Target, a head-tail adaptor protein from Actinomycetes (possibly a single domain of it): MSSADTIGLWHGIQRNTENASFAVNDIYRESDASVRVLLRVAAPEVQHHTLRIGETFPVRDETWKLAELTGWPSEDDWTVVLRRVTAASA

Starting nanobody (VHH): QVQLVETGGGLVQPGGSLRLSCTASGFPLEWFGMNWVRQAPGKGLEWLSSIRSRIGTTTYADSVKGRFTISRDNAKNTLYLQMNSLQPDDTAVYFCARDAVVLSGSGFAYWGQGTQVTVSS

Predicted structure:
């Protein structure tokens, strides 16, 4: 389900929407209970976000969430899922 | 909403074949590693096979290697298990399952209700 409100990212790719581009620059273990995702977002200026799973970040006038991380620490088999937050649609 | 639905189970004679299907909704199948597991009557869960996200590399438990084949059709968002040379010991409820999220420990985050396979002479 590729849609305007859900983006899948994995090793070596960039995803583009009408409003922004997204890529994962790094994923690392911060502690036994915490993993950080370094996300690059261009809309149009590049911003970097260091996020825990479940945290939100702005993209223009939208709010997006780091919704899921699976498969990590496998080098080629991880997937990051970003989801646009729609409070009115909930 | 994530949902997995298994179909294709039934009664088959020893030596027979079945093809199970698992239709996913709420996520593209190819974004995640997918698995088949089974539970025989009175026993625990047994992992059978996995297909990795995107590249689609497959792995199998020794007990089914050469007899079962995992595959998927990304356009239909459906995972398959082709089961050949079925024997009574293959009788079980079969589940498809998505890989666990990071930091949740081992196990699977989502799975379906299962489909019954019965191999009986």
């Amino acid at each position: 389900m590729s849609s305007a409100d859900t983006i899948g990212l994995w090793h070596g790719i960039q995803r583009n929407t009408e409003n922004a581009s997204f890529a994962v620059n790094d994923i690392y273990r911060e502690s036994d209970a915490s993993v950080r995702v370094l996300l690059r977002v261009a809309a149009p200026e590049v911003q970097h976000h260091t996020l825990r799973i479940g945290e939100t970040f702005p993209v223009r006038d939208e709010t997006w969430k780091l919704a899921e991380l699976t498969g990590w620490p496998s080098e080629d088999d991880w997937t990051v899922v970003l989801r646009r937050v729609t409070a009115a649609s909930a | 909403q994530v949902q997995l639905v298994e179909t294709g189970g039934g009664l088959v004679q020893p030596g027979g074949s079945l093809r199970l299907s698992c239709t996913a909704s709420g996520f593209p199948l190819e974004w995640f590693g997918m698995n088949w597991v089974r539970q025989a009557p009175g026993k625990g869960l047994e992992w059978l096979s996995s297909i990795r996200s995107r590249i689609g590399t497959t792995t199998y438990a020794d007990s089914v290697k050469g007899r079962f084949t995992i595959s998927r059709d990304n356009a239909k968002n459906t995972l398959y298990l082709q089961m050949n040379s079925l024997q009574p010991d293959d009788t079980a409820v079969y589940f498809c399952a998505r890989d666990a999220v990071v930091l949740s420990g081992s196990g699977f985050a989502y799975w379906g209700q299962g489909t019954q396979v019965t191999v009986s002479s």

The site on the target combined strand residues, including T6 to G8, S34, V35, E68 to T70, T79 and V81, with loops carrying W10, W72, W78 and the acidic pair D76 and D77. Numbering is sequential along each chain and follows no antibody scheme. All structures and effects on binding here are computed, so treat them as plausible guesses rather than measurements. Each step put one binder mutation into the current lead and was compared with that lead.

## Step 1: R98L

R98L in CDR3 was computed to be unfavorable. It replaced a positive charge with a hydrophobic side chain, but neither the start nor the mutant could be placed reliably on the target, so no contact could explain the result.

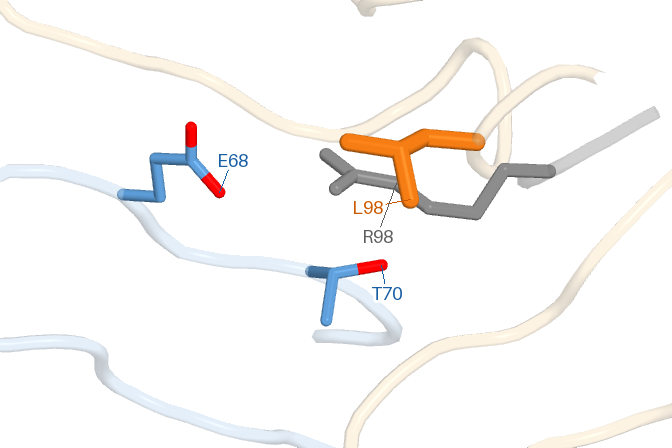
R98L near target E68 and T70, with the old side chain in gray, the new one in orange and target residues in blue. Each close-up shows one of several predicted models, with close polar atoms joined by dashes; the description keeps to bonds found in a majority of the models.

## Step 2: P28E

With P28E in CDR1, the modelled interaction got weaker. A rigid proline gave way to a flexible acid, and the binding mode remained too uncertain to say why that hurt.

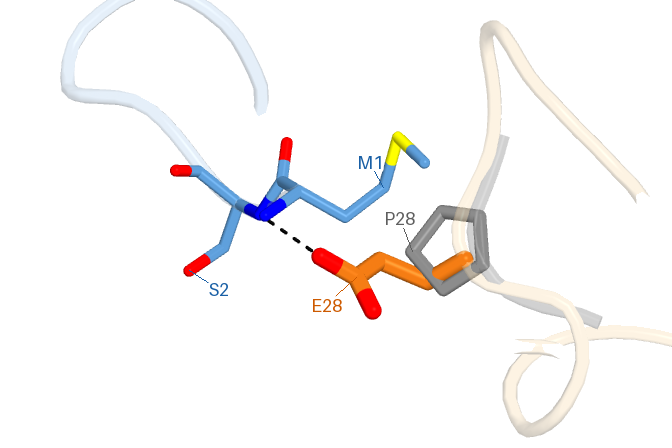
P28E with target M1 and S2.

## Step 3: R98D

R98D, a charge reversal in CDR3, was also computed to be unfavorable. There was again no dependable geometry, though two losses at this position hinted that arginine was useful.

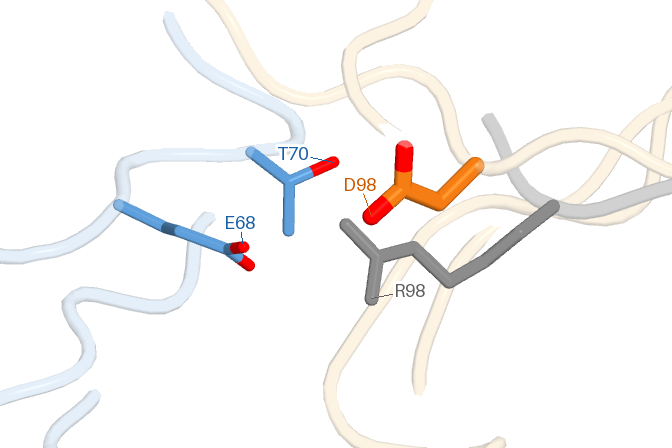
R98D with target E68 and T70.

## Step 4: W31F

W31F in CDR1 made the modelled interface deteriorate. Phenylalanine is smaller than tryptophan and lacks its ring NH, but with the docking unresolved, neither difference could be tied to a contact.

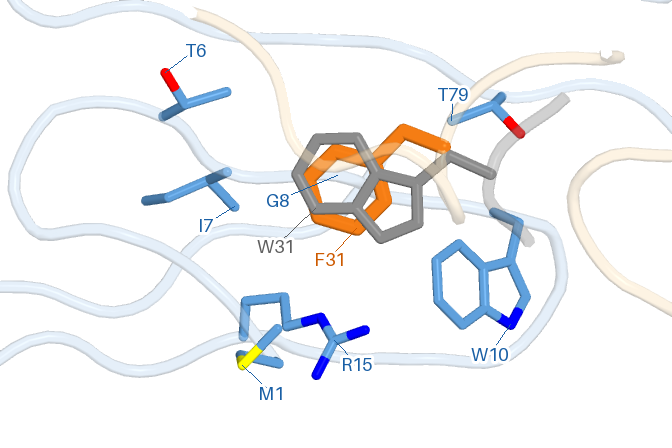
W31F with target T6, I7, G8, W10 and T79.

## Step 5: G26S

G26S in CDR1 left the modelled interaction about the same. Adding a small polar side chain did not settle the binder's placement, and the start remained the current lead.

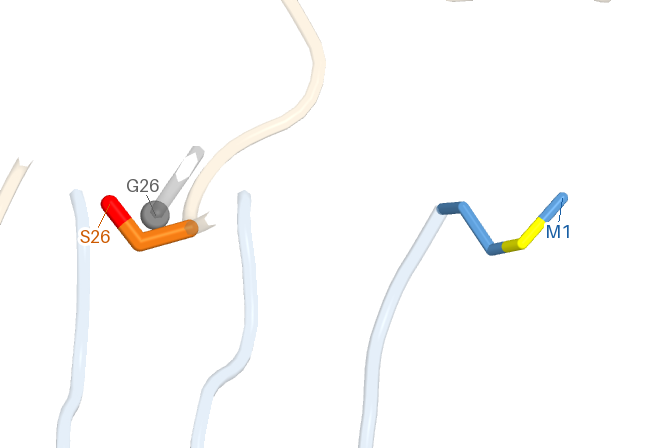
G26S beside target M1.

## Step 6: S53P

S53P in CDR2 made the modelled interaction far stronger. For the first time the binder had a well-defined position, with P53 resting against target D77. Proline restricts the backbone, so it may have held CDR2 in a shape that presented the flanking R52 and R54 to this acidic target loop. The mutant became the current lead.

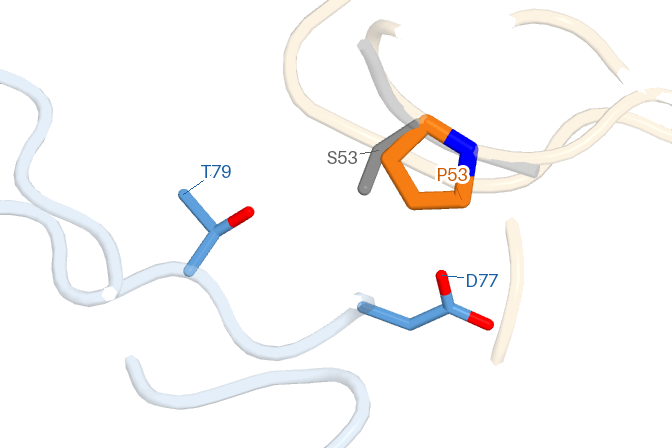
S53P with target D77 and T79.

## Step 7: F32L

F32L in CDR1 was computed to be unfavorable. F32 had covered target T70 and V81, whereas leucine touched T70 and T79. CDR3 shifted too: V101 moved from target T70 to L69, and V102 lost its packing and backbone hydrogen bond with target L69, meeting target P73 instead. A new hydrogen bond from the binder's G26 backbone to target R83 evidently did not compensate. The aromatic ring probably helped keep CDR3 aligned on the strand.

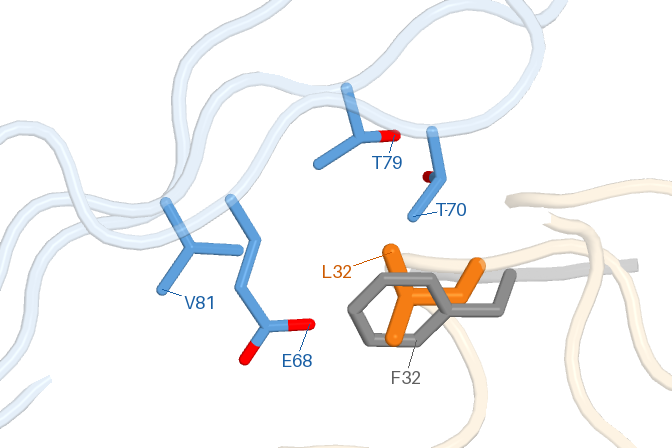
F32L with target E68, T70, T79 and V81.

## Step 8: V101S

With V101S in CDR3, the modelled interface improved. Valine had leaned on target T70, while serine formed a hydrogen bond to target E68. A small hydroxyl side chain seemed to suit this polar stretch of strand better than a branched hydrophobe. V101S joined S53P in the current lead.

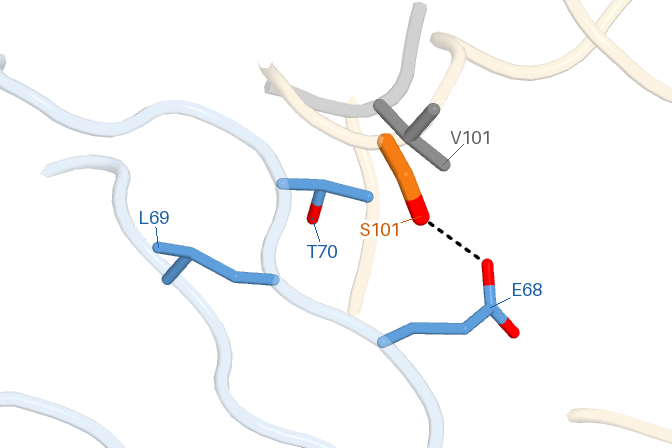
V101S with target E68, L69 and T70.

## Step 9: W31F

W31F, now made in the double mutant, left the modelled interaction far weaker. W31 had spread across target S2, T6, I7, G8 and W10, with its backbone hydrogen-bonded to target T79. With phenylalanine the binder no longer docked convincingly, suggesting that a single ring could not cover this broad patch.

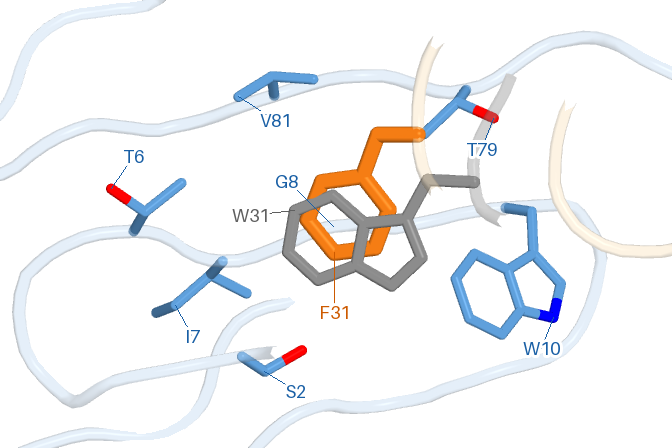
W31F with target S2, T6, I7, G8, W10 and T79.

## Step 10: W31Y

W31Y was computed to be highly unfavorable as well, and the binding mode again became uncertain. Tyrosine offers both a ring and a hydrogen bond donor, so the missing ingredient was probably the size and shape of the indole.

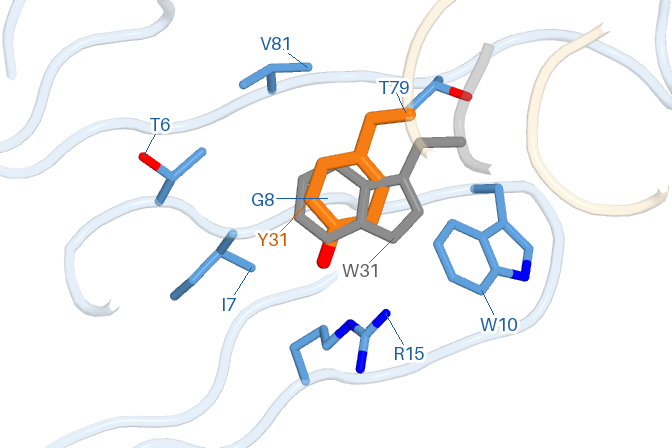
W31Y with target T6, I7, G8, W10 and T79.

## Step 11: V102L

V102L in CDR3 made the modelled interface deteriorate sharply. Valine had nestled against target L69, T70 and W72. Leucine kept the packing and backbone hydrogen bond with target L69, but gave up T70 and W72 and reached target I53. The binder's L103 also left target S34 and V35 for I53. The extra length apparently pushed this part of the loop out of its seat.

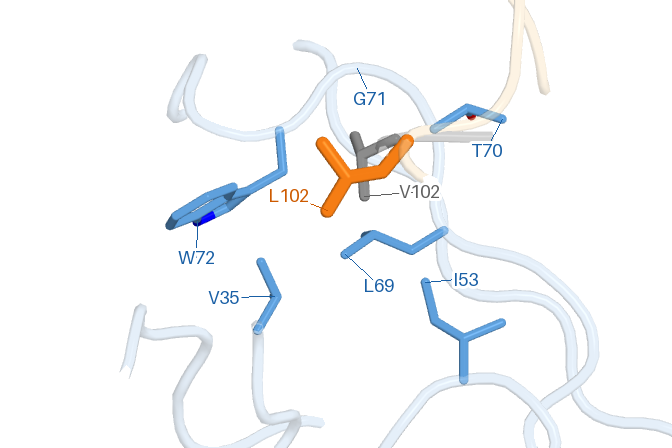
V102L with target V35, I53, L69, T70 and W72.

## Step 12: L29I

L29I in CDR1 was computed to be roughly neutral. Neither isomer made a persistent contact with the target, which fits the lack of effect. The current lead kept L29.

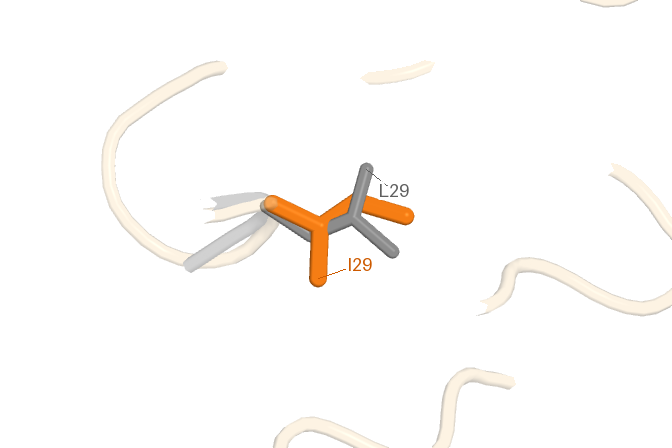
L29I, with no target residue near enough to be drawn.

## Step 13: D99L

After D99L in CDR3, the modelled interaction got weaker. Both side chains only grazed target T70, while the hydrogen bond from binder S101 moved from target E68 to the backbone of target L69. Leucine removed a charge without gaining packing, but the contacts gave no clear cause for the loss.

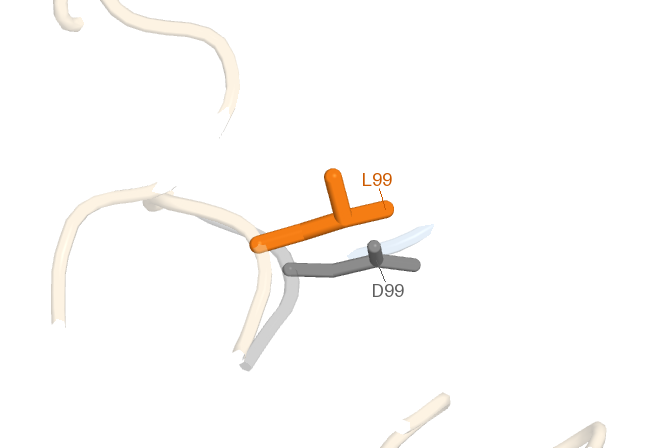
D99L, with no target residue close enough to be shown.

## Step 14: R54S

R54S in CDR2 was computed to be strongly unfavorable. Arginine had lain against target W10 and hydrogen-bonded to target T79 and the backbones of D76 and W78. Serine was presumably too short to bridge these partners, and the complex lost its defined arrangement.

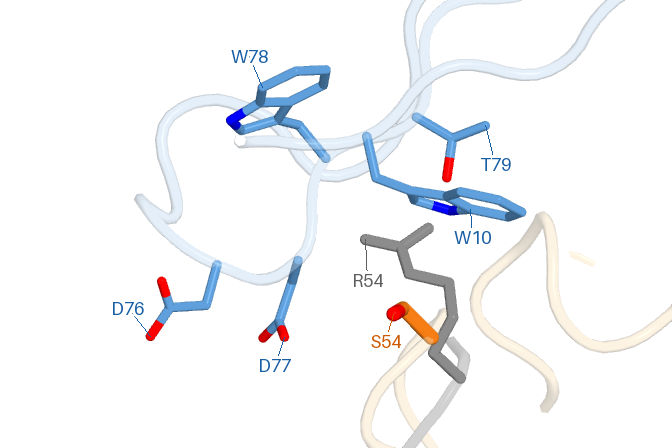
R54S with target W10, D76, W78 and T79.

## Step 15: V102M

V102M made the modelled interaction weaker. Like leucine, methionine held on to target L69, traded target T70 for I53, and drew binder L103 from target S34 and V35 to I53. Binder S101 also lost its hydrogen bond to target E68. Methionine did keep contact with target W72, which may explain why it cost less than leucine.

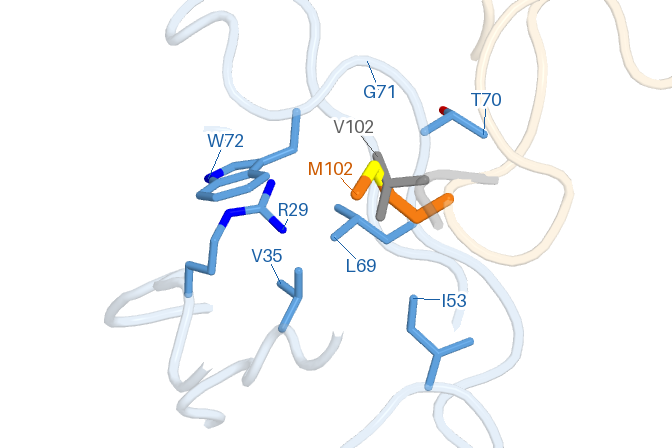
V102M with target V35, I53, L69, T70 and W72.

## Step 16: R54Y

With R54Y, the modelled interface deteriorated badly. Tyrosine still touched target W10 and added target I13, but made none of arginine's hydrogen bonds. Packing alone seemed insufficient here.

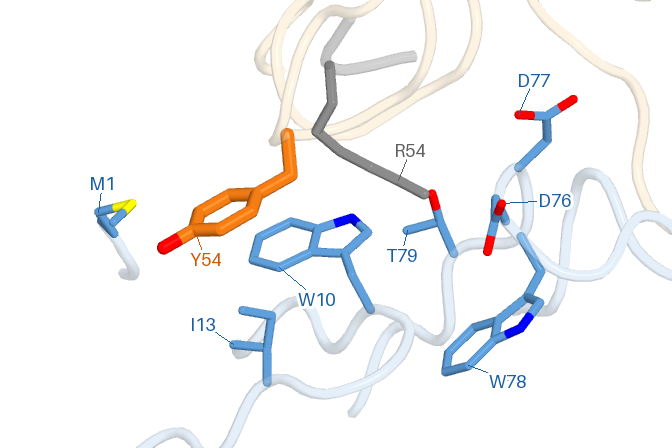
R54Y with target W10, I13, D76, W78 and T79.

## Step 17: R54W

R54W likewise made the modelled interaction much weaker. Tryptophan preserved the contact with target W10 and the hydrogen bonds to target T79 and the W78 backbone. However, the bond to the target's D76 backbone vanished, and binder W31 lost touch with target W10. The bulky ring may have disturbed W31, although these changes only partly explained so large a drop.

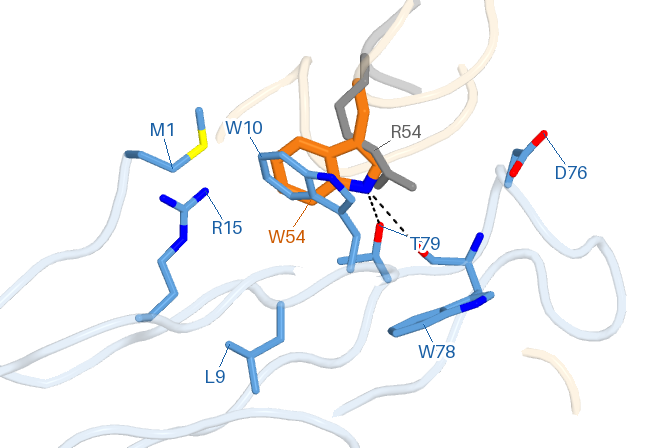
R54W with target W10, D76, W78 and T79.

## Step 18: W31L

W31L was computed to be very unfavorable, and no trustworthy placement remained. Together with phenylalanine and tyrosine, leucine suggested that the patch around target G8 needed a large, flat side chain as well as hydrophobicity.

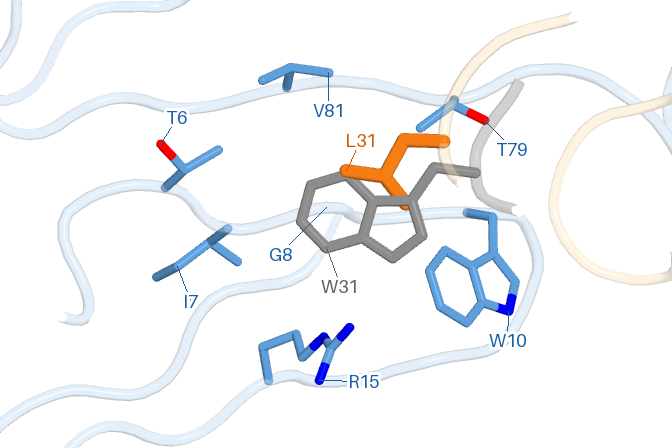
W31L with target T6, I7, G8, W10 and T79.

## Step 19: D99E

With D99E, the modelled interface improved. Glutamate kept the negative charge and, being one methylene longer, settled against target T70, which aspartate had only brushed. That reach plausibly outweighed two losses: binder R54's bond to the target D76 backbone, and binder V102's contact with target T70. Binder S101 switched its hydrogen bond from target E68 to the L69 backbone, but it had done so with D99L too, so the switch alone could not explain the gain. D99E was kept.

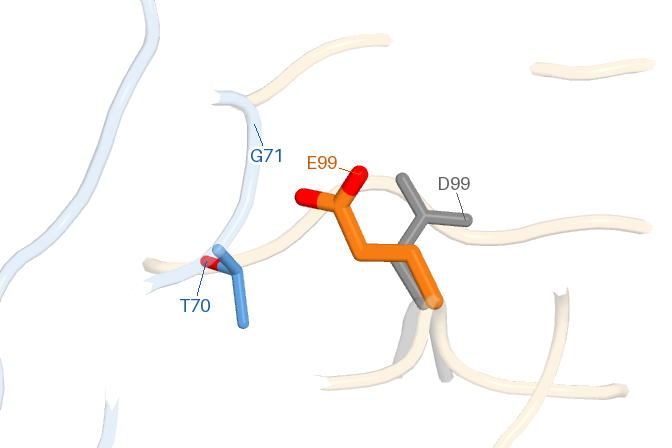
D99E with target T70 and G71.

## The resulting design

The best design overall was S53P+V101S+D99E, with a confidently predicted interface and a modelled interaction far stronger than that of the start.

Its sequence: QVQLVETGGGLVQPGGSLRLSCTASGFPLEWFGMNWVRQAPGKGLEWLSSIRPRIGTTTYADSVKGRFTISRDNAKNTLYLQMNSLQPDDTAVYFCAREASVLSGSGFAYWGQGTQVTVSS

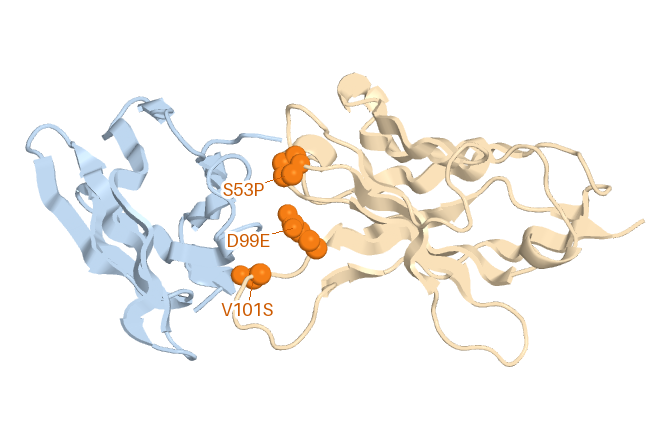
The whole final complex, with the target in pale blue, the binder in pale orange and the side chains of S53P+V101S+D99E as orange spheres.

## What the predictions favored

In CDR1, the predictions favored tryptophan at 31 to span the target's N-terminal patch through W10, and phenylalanine at 32 over target T70 and V81. In CDR2 they favored proline at 53 between two arginines. R52, which was never varied, formed a salt bridge with target D77, and R54 combined packing against target W10 with hydrogen bonds to target W78 and T79.

In CDR3, the preferred pattern ran from polar to hydrophobic. R98 paired with target E68, E99 reached target T70, and the small S101 bonded to the target L69 backbone. A compact V102 made its own backbone bond to target L69 and touched target W72, leaving L103 on target A33, S34 and V35.

The predictions argued most strongly against smaller side chains at binder position 31, serine or aromatics at 54, and longer hydrophobes at 102, especially leucine. Leucine at 32 or 99 was also disfavored, as were the replacements of P28 and R98, though those were tried only while the binding mode was uncertain.